The starting design is a 68-residue helical minibinder directed against a BLUF domain-containing protein from Acinetobacter.

Target sequence: MQTLCYISHATFEMPMQMQHLSDILTESRQFNARHDIHGVLYFADGQFLQCLEGQTEDIEQLMQCIRRDPRHQNINVIFQQPITQALFAGWSMKFISRQHPIKQFFQSQHYGQFCPDKLSSEQLQALLSLMYQLDGDDLVA

Starting design: MSDYFKKVYPTMVLLLTEAGEKSGNKNIKKDLKELKKDFLDFAEKVDPKDENDAILDFFFKQLKKFQQ

Predicted structure:
Amino acid sequence: MQTLCYISHATFEMPMQMQHLSDILTESRQFNARHDIHGVLYFADGQFLQCLEGQTEDIEQLMQCIRRDPRHQNINVIFQQPITQALFAGWSMKFISRQHPIKQFFQSQHYGQFCPDKLSSEQLQALLSLMYQLDGDDLVA
Amino acid sequence: MSDYFKKVYPTMVLLLTEAGEKSGNKNIKKDLKELKKDFLDFAEKVDPKDENDAILDFFFKQLKKFQQ
């Protein structure tokens, strides 16, 4: 089992963000439930951070679909490692839209903006733990 | 309320109504009346630099309510 985290930029703007994010969440929750994939999706300021946990083959299959998706661009995989336990095991996709604690996290690390690609592995794990603790969707997607 | 919020609101109503209908929500008319009041209050209090992200947060909270 592995974890894979990437950042990307949305190709859509408001009001289409409401429709496209809703569609993305529905689609990802269905696929992830079928493939025993778990994860978190964060969206703010036109940017995505997604972390996916599952079997290597299933994550690779999902990433092929993700890279072809026209609803985002500039995909940058920032972290990929073997894991023994899923952090987000209660969710097929936990969704977090804009929260002050995430902005405060980057400020506490002395960054003036959202920049997950500049975090050390320890800092990224702390961010993921924060996302696990924050209010999101229900425990079972 | 600004012109930006006036442009966003009709799409929000459409999407929330559709989601409520698919979920079997029998209180959509009541929920839409509450939405209008809550959206006007929200639009007055939002920080202009955070409008897009604040609208998304508001929308997804409303979506959960309409899907109940």

All structures and binding outcomes described here are computed predictions, not measurements.

The binder meets the target with helices 1 and 3. From helix 1, Y4, V8, T11, M12 and L15 lie against the target's M14, P15, M18 and Q19, several of them converging on M18. From helix 3, N52 and I55 touch M14, F59 touches M18, and L56 and F60 cover a largely nonpolar surface that includes the target's L21, L25, F43 and F95. Polar links surround this patch: the binder's D50 pairs with K103, D57 hydrogen-bonds to S97, and D53 and K64 bond to the target's backbone.

## Trial 1: I55Q/D57Y

The predicted effect of I55Q/D57Y is a large decrease in binding. The variant has no reliable bound arrangement, so its contacts are unknown. Glutamine puts a polar amide where isoleucine lay against the target's M14, and tyrosine puts a bulky ring where aspartate bonded to S97. Either could be responsible.

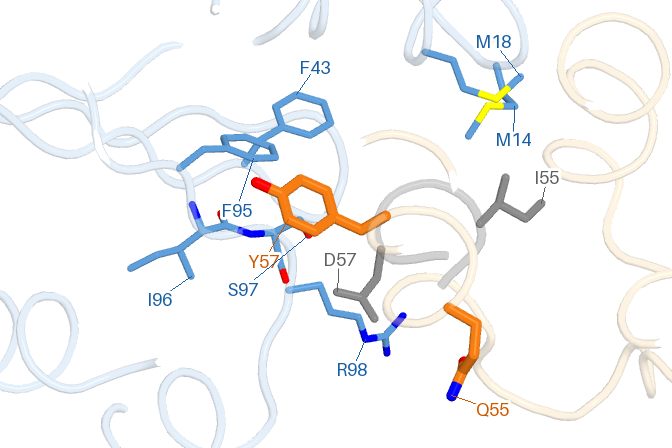
I55Q/D57Y overlaid on the earlier design's pose near target M14, S97 and R98, with old side chains gray, new ones orange and target residues blue. Dashes in these pictures mark polar contacts in a single prediction; the discussion ignores those that don't recur across predictions.

## Trial 2: T11F/D50W

The T11F/D50W variant is expected to lose much of its affinity, and it cannot be placed on the target with confidence. T11 rested on the target's P15 and M18, while D50, in a loop, formed a salt bridge with K103. Tryptophan cannot supply that charge, although this pair alone does not separate the two replacements.

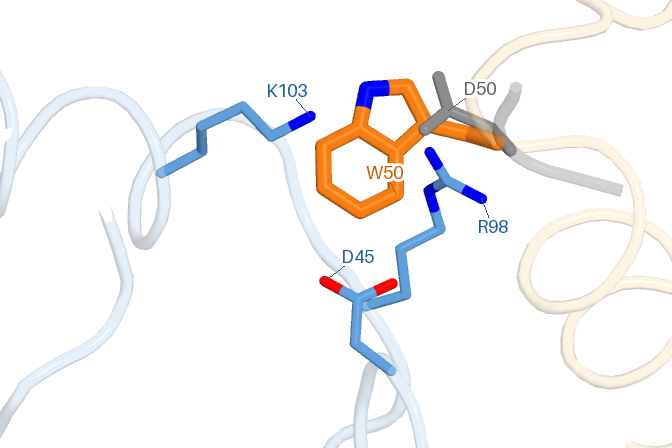
D50W superimposed on the earlier pose beside target D45, R98 and K103.

## Trial 3: I55F/L56H

As modelled, I55F/L56H associates far less readily than the starting design. No dependable complex emerges. L56 sits centrally, touching the target's M14, Q17, M18, L21 and F43, and a polar histidine ring plausibly suits that site poorly. Phenylalanine also adds bulk next door.

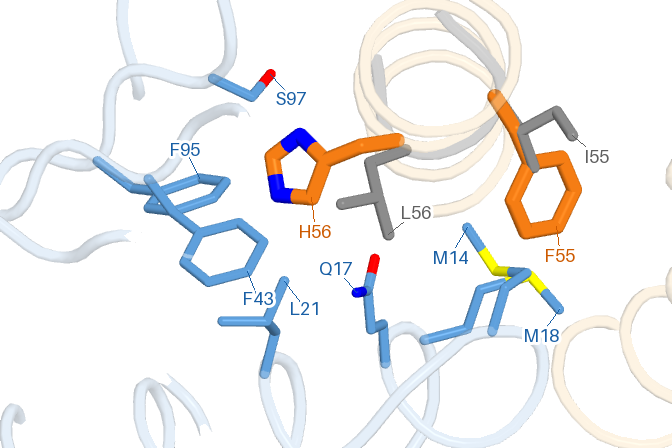
I55F/L56H placed on the earlier pose near target M14, L21 and F43.

## Trial 4: T11Y/L63K

The prediction is that T11Y/L63K may well bind about as tightly as the starting design. Y11 keeps the contact with the target's P15 but gives up M18. K63, like the leucine before it, only grazes S22. Both positions appear peripheral enough to accept these side chains, and neither replacement is retained.

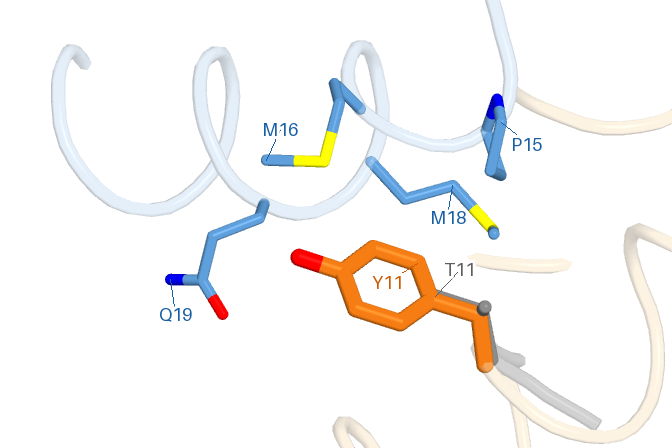
T11Y beside target P15, M16, M18 and Q19.

## Trial 5: L15E/L63S

Predicted binding under L15E/L63S is severely impaired, and the binder's position becomes uncertain. Its L15 lay against the target's M18 and Q19, so glutamate brings a charge to a nonpolar contact. Since position 63 has already accepted lysine, L15E is the likelier cause, though serine could also weaken helix 3.

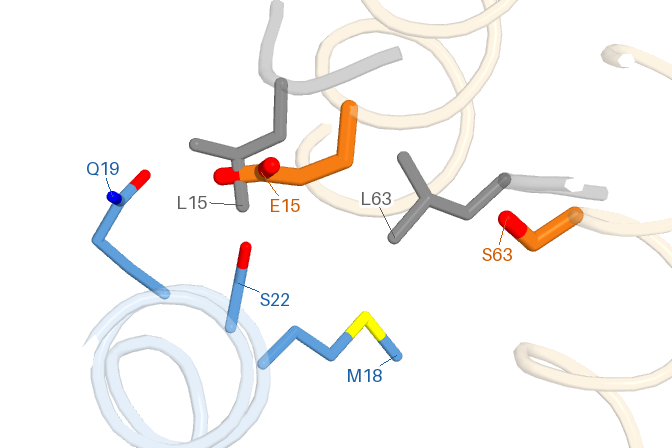
L15E/L63S with target M18, Q19 and S22.

## Trial 6: I55L/L56F

For I55L/L56F, the computed change in binding is a steep decrease, with no trustworthy pose. Both replacements are hydrophobic, which suggests that shape matters as well as polarity. Phenylalanine may be too large for the space between the target's M14, L21 and F43, but the altered branching at position 55 may also contribute.

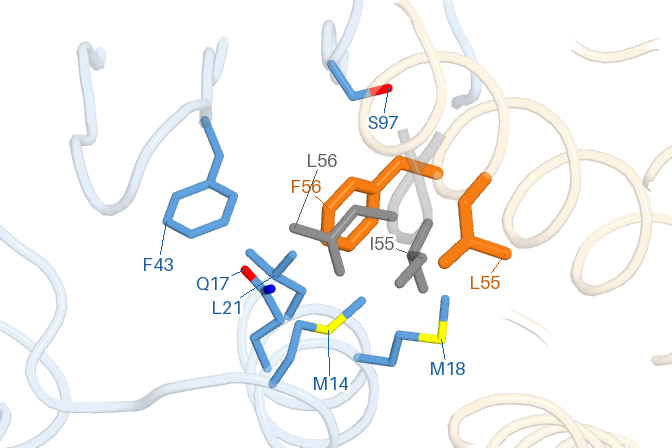
I55L/L56F among target M14, Q17, M18, L21 and F43.

## Trial 7: N52D/F59Y

The N52D/F59Y variant is predicted to gain affinity. D52 touches the target's M14 as asparagine did. Y59 keeps its ring on M18, and its hydroxyl adds a hydrogen bond to S22. That bond is an attractive explanation, but aspartate near the start of a helix can also stabilize it, so the credit belongs to the pair. Both are carried forward in what is now the best design so far.

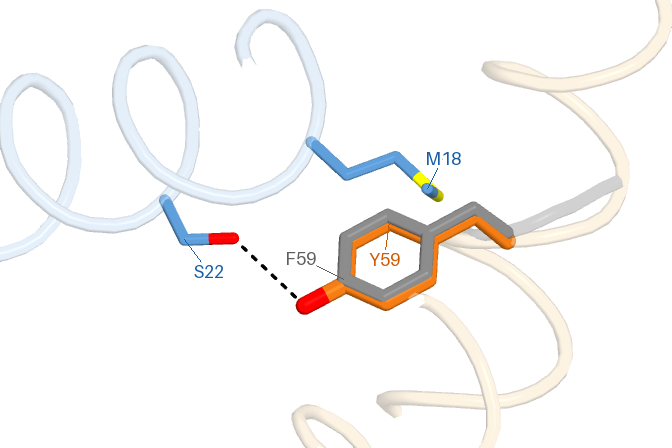
F59Y beside target M18 and S22.

## Trial 8: D52R/L63E

D52R/L63E is modelled to associate much less readily than the best design so far. Its placement is unresolved. Arginine reverses the charge and lengthens the side chain beside the target's M14. Position 63 only brushed S22 and L139, but glutamate there might be repelled by the target's nearby D137 and D138.

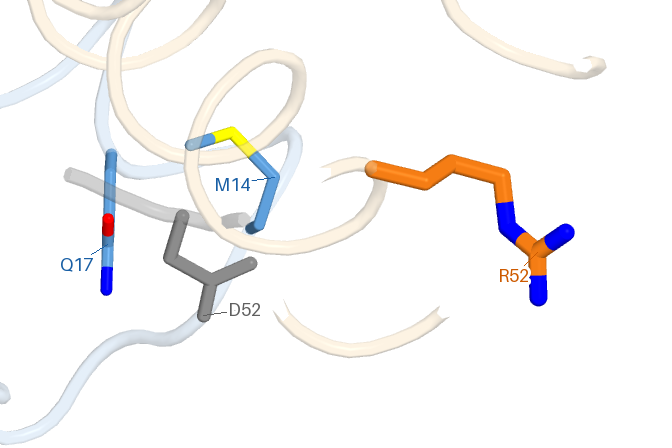
D52R overlaid on the earlier pose near target M14 and Q17.

## Trial 9: M12L/L15G

By prediction, M12L/L15G may well bind far less tightly than the best design so far. L12 still touches the target's M18, but glycine leaves nothing to cover M18 and Q19 from position 15. A new contact between the binder's D53 and the target's R98 does not compensate. The missing side chain, together with glycine's tendency to loosen helices, probably explains the loss.

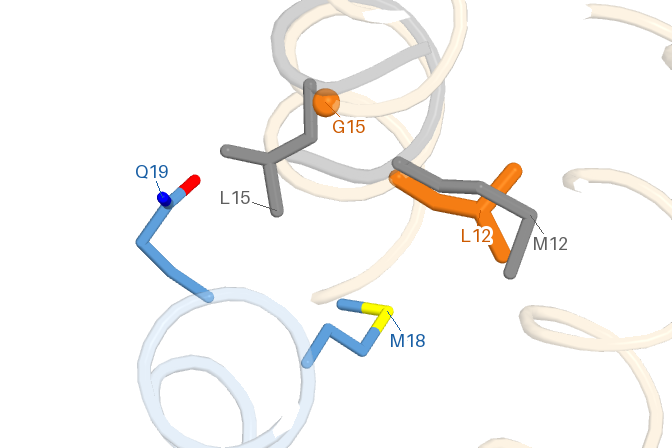
M12L/L15G with target M18 and Q19.

## Trial 10: D53N/D57E

With D53N/D57E, computed binding is greatly impaired and no convincing complex forms. In the best design so far, D53 touches the target's A44 and hydrogen-bonds to Q99 and the backbone of D45, while D57 forms a salt bridge with R98. Asparagine removes a negative charge near D45, which might seem helpful, and glutamate merely adds a methylene group. The result suggests that at least one of these sites depends on the exact charge or reach of aspartate.

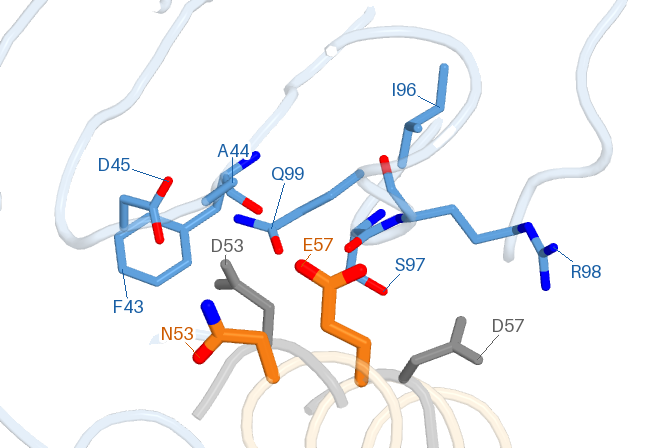
D53N/D57E superimposed on the earlier pose near target A44, D45, S97, R98 and Q99.

## Trial 11: L15Y/I55V

The expected change in binding for L15Y/I55V is a decrease. Y15 keeps the contacts with the target's M18 and Q19 and adds a hydrogen bond to Q19, while V55 still reaches M14. The contacts do not explain the decline, but they show that an extra hydrogen bond need not improve a design.

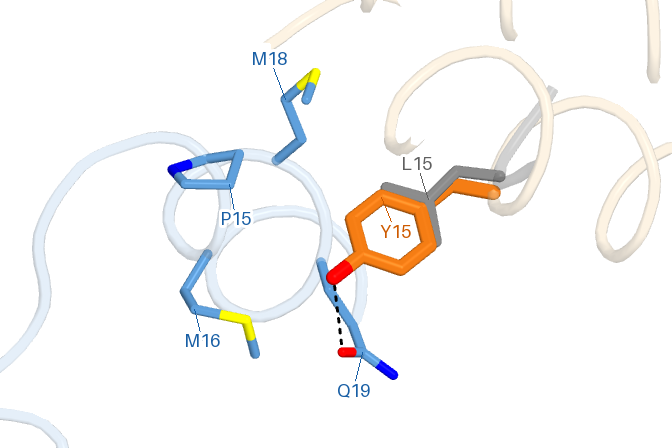
L15Y beside target P15, M18 and Q19.

## Trial 12: E21I/L56I

The E21I/L56I variant is expected to gain affinity. The binder's position 21, in helix 1, makes no lasting contact with the target before or after. I56 keeps the target's M14, Q17, L21 and F43 but no longer touches M18. Isoleucine may fit this site better while preserving leucine's size and nonpolar character, or I21 may act through the binder's fold. The contacts cannot decide, and both replacements join the best design so far.

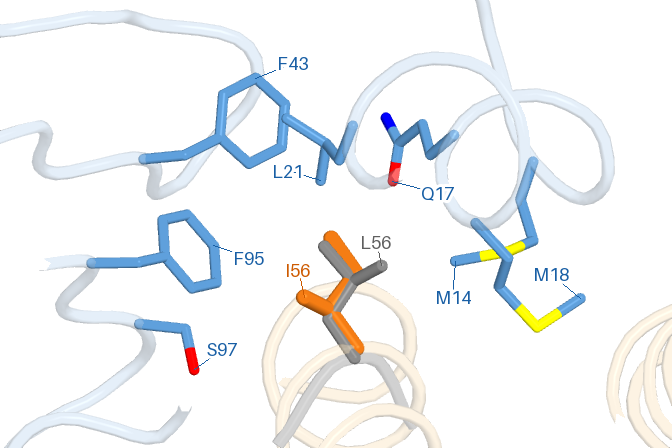
L56I among target M14, Q17, M18, L21 and F43.

## Trial 13: T11F/K29E

T11F/K29E is predicted to associate about as readily as the best design so far, and it is not adopted. F11 keeps the target's P15 and exchanges M18 for M16 and Q19. Position 29, in helix 2, stays clear of the interface, and the target's R98 shifts its contact from the binder's D57 to D50. The tolerance of F11 here points to D50W as the probable problem in trial 2.

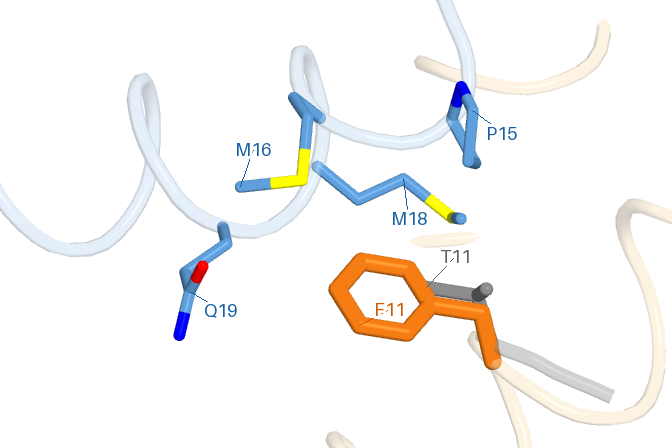
T11F with target P15, M16, M18 and Q19.

## Trial 14: Y4K/T11F

In the model, Y4K/T11F may well bind about as tightly as the best design so far. K4 loses tyrosine's contact with the target's M14, while F11 spreads across P15, M16, M18 and Q19. Either both effects are small or they offset each other. Neither replacement is kept.

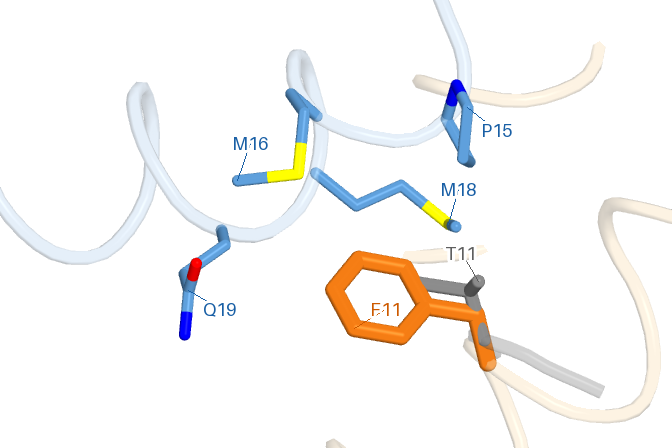
T11F, from the Y4K/T11F variant, beside target P15, M16, M18 and Q19.

## Trial 15: Y4F/D57A

Predicted binding under Y4F/D57A is impaired. F4 touches the target's M14 just as tyrosine did. A57, however, hardly reaches S97, losing both the hydrogen bond there and the contact with R98. Because position 4 has accepted a more drastic change, D57A is the more likely cause.

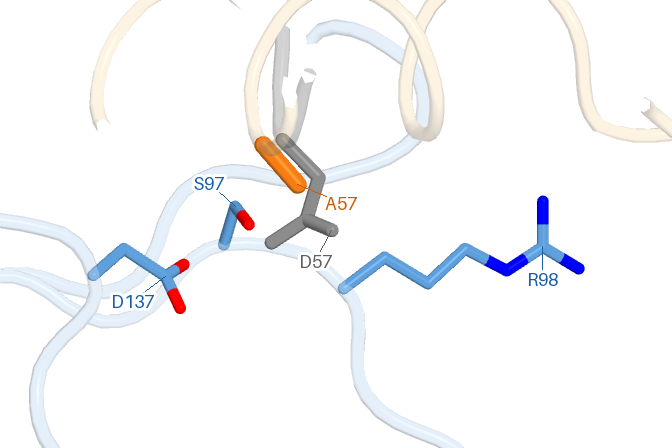
D57A near target S97, R98 and D137.

## Trial 16: D52N/I55Y

The computed effect of D52N/I55Y is a decrease in binding. N52, the original residue, still touches the target's M14, but Y55 only skims it, and the binder's Y4 loses it altogether. The larger ring may disturb the packing around this methionine, although any benefit of D52 is also removed.

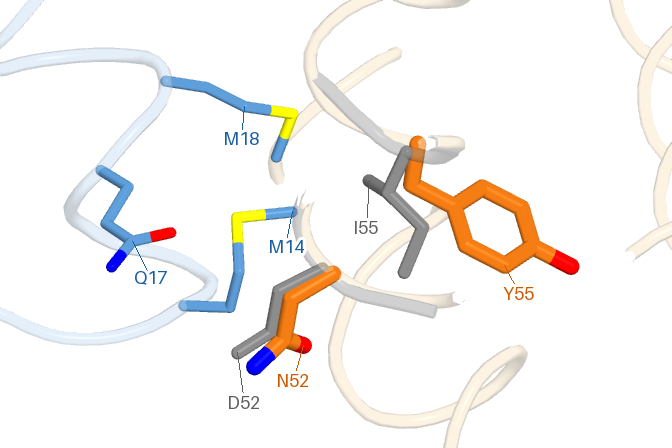
D52N/I55Y with target M14, Q17 and M18.

## The final design

The best design overall comes from trial 12. It carries E21I/N52D/L56I/F59Y and has a confidently modelled interface, with stronger predicted binding than the starting design.

Final sequence: MSDYFKKVYPTMVLLLTEAGIKSGNKNIKKDLKELKKDFLDFAEKVDPKDEDDAIIDFYFKQLKKFQQ

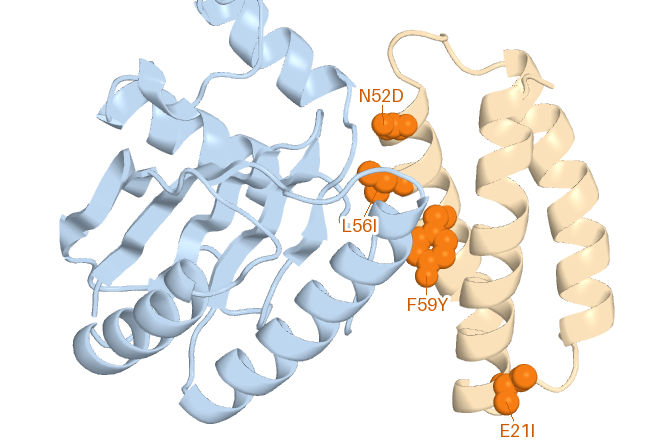
The whole final complex, with the target pale blue, the binder pale orange and side chains that differ from the start as orange spheres.

## What the target wants

The predictions favor a closely fitted nonpolar center over the target's M14, M18, L21 and F43. On the binder, this means leucine at 15 and isoleucine at 55 and 56. V8, M12 and F60 extend the patch, though V8 and F60 were never varied. Tyrosine at 59 covers M18 while bonding to S22, and is favored together with aspartate at 52.

Around that center, the predictions favor keeping the binder's aspartates: D50 facing K103, D53 by the backbone of D45, and D57 at S97 and R98. Positions 4 and 11 allow more variety, and 63 accepts lysine, but none of these changes brings an expected gain.

The replacements to avoid are rings at 55 or 56, glutamate or glycine at 15, arginine at 52, and substitutes for those three aspartates, even similar ones. Because every trial changes two residues, these preferences for individual positions remain inferences.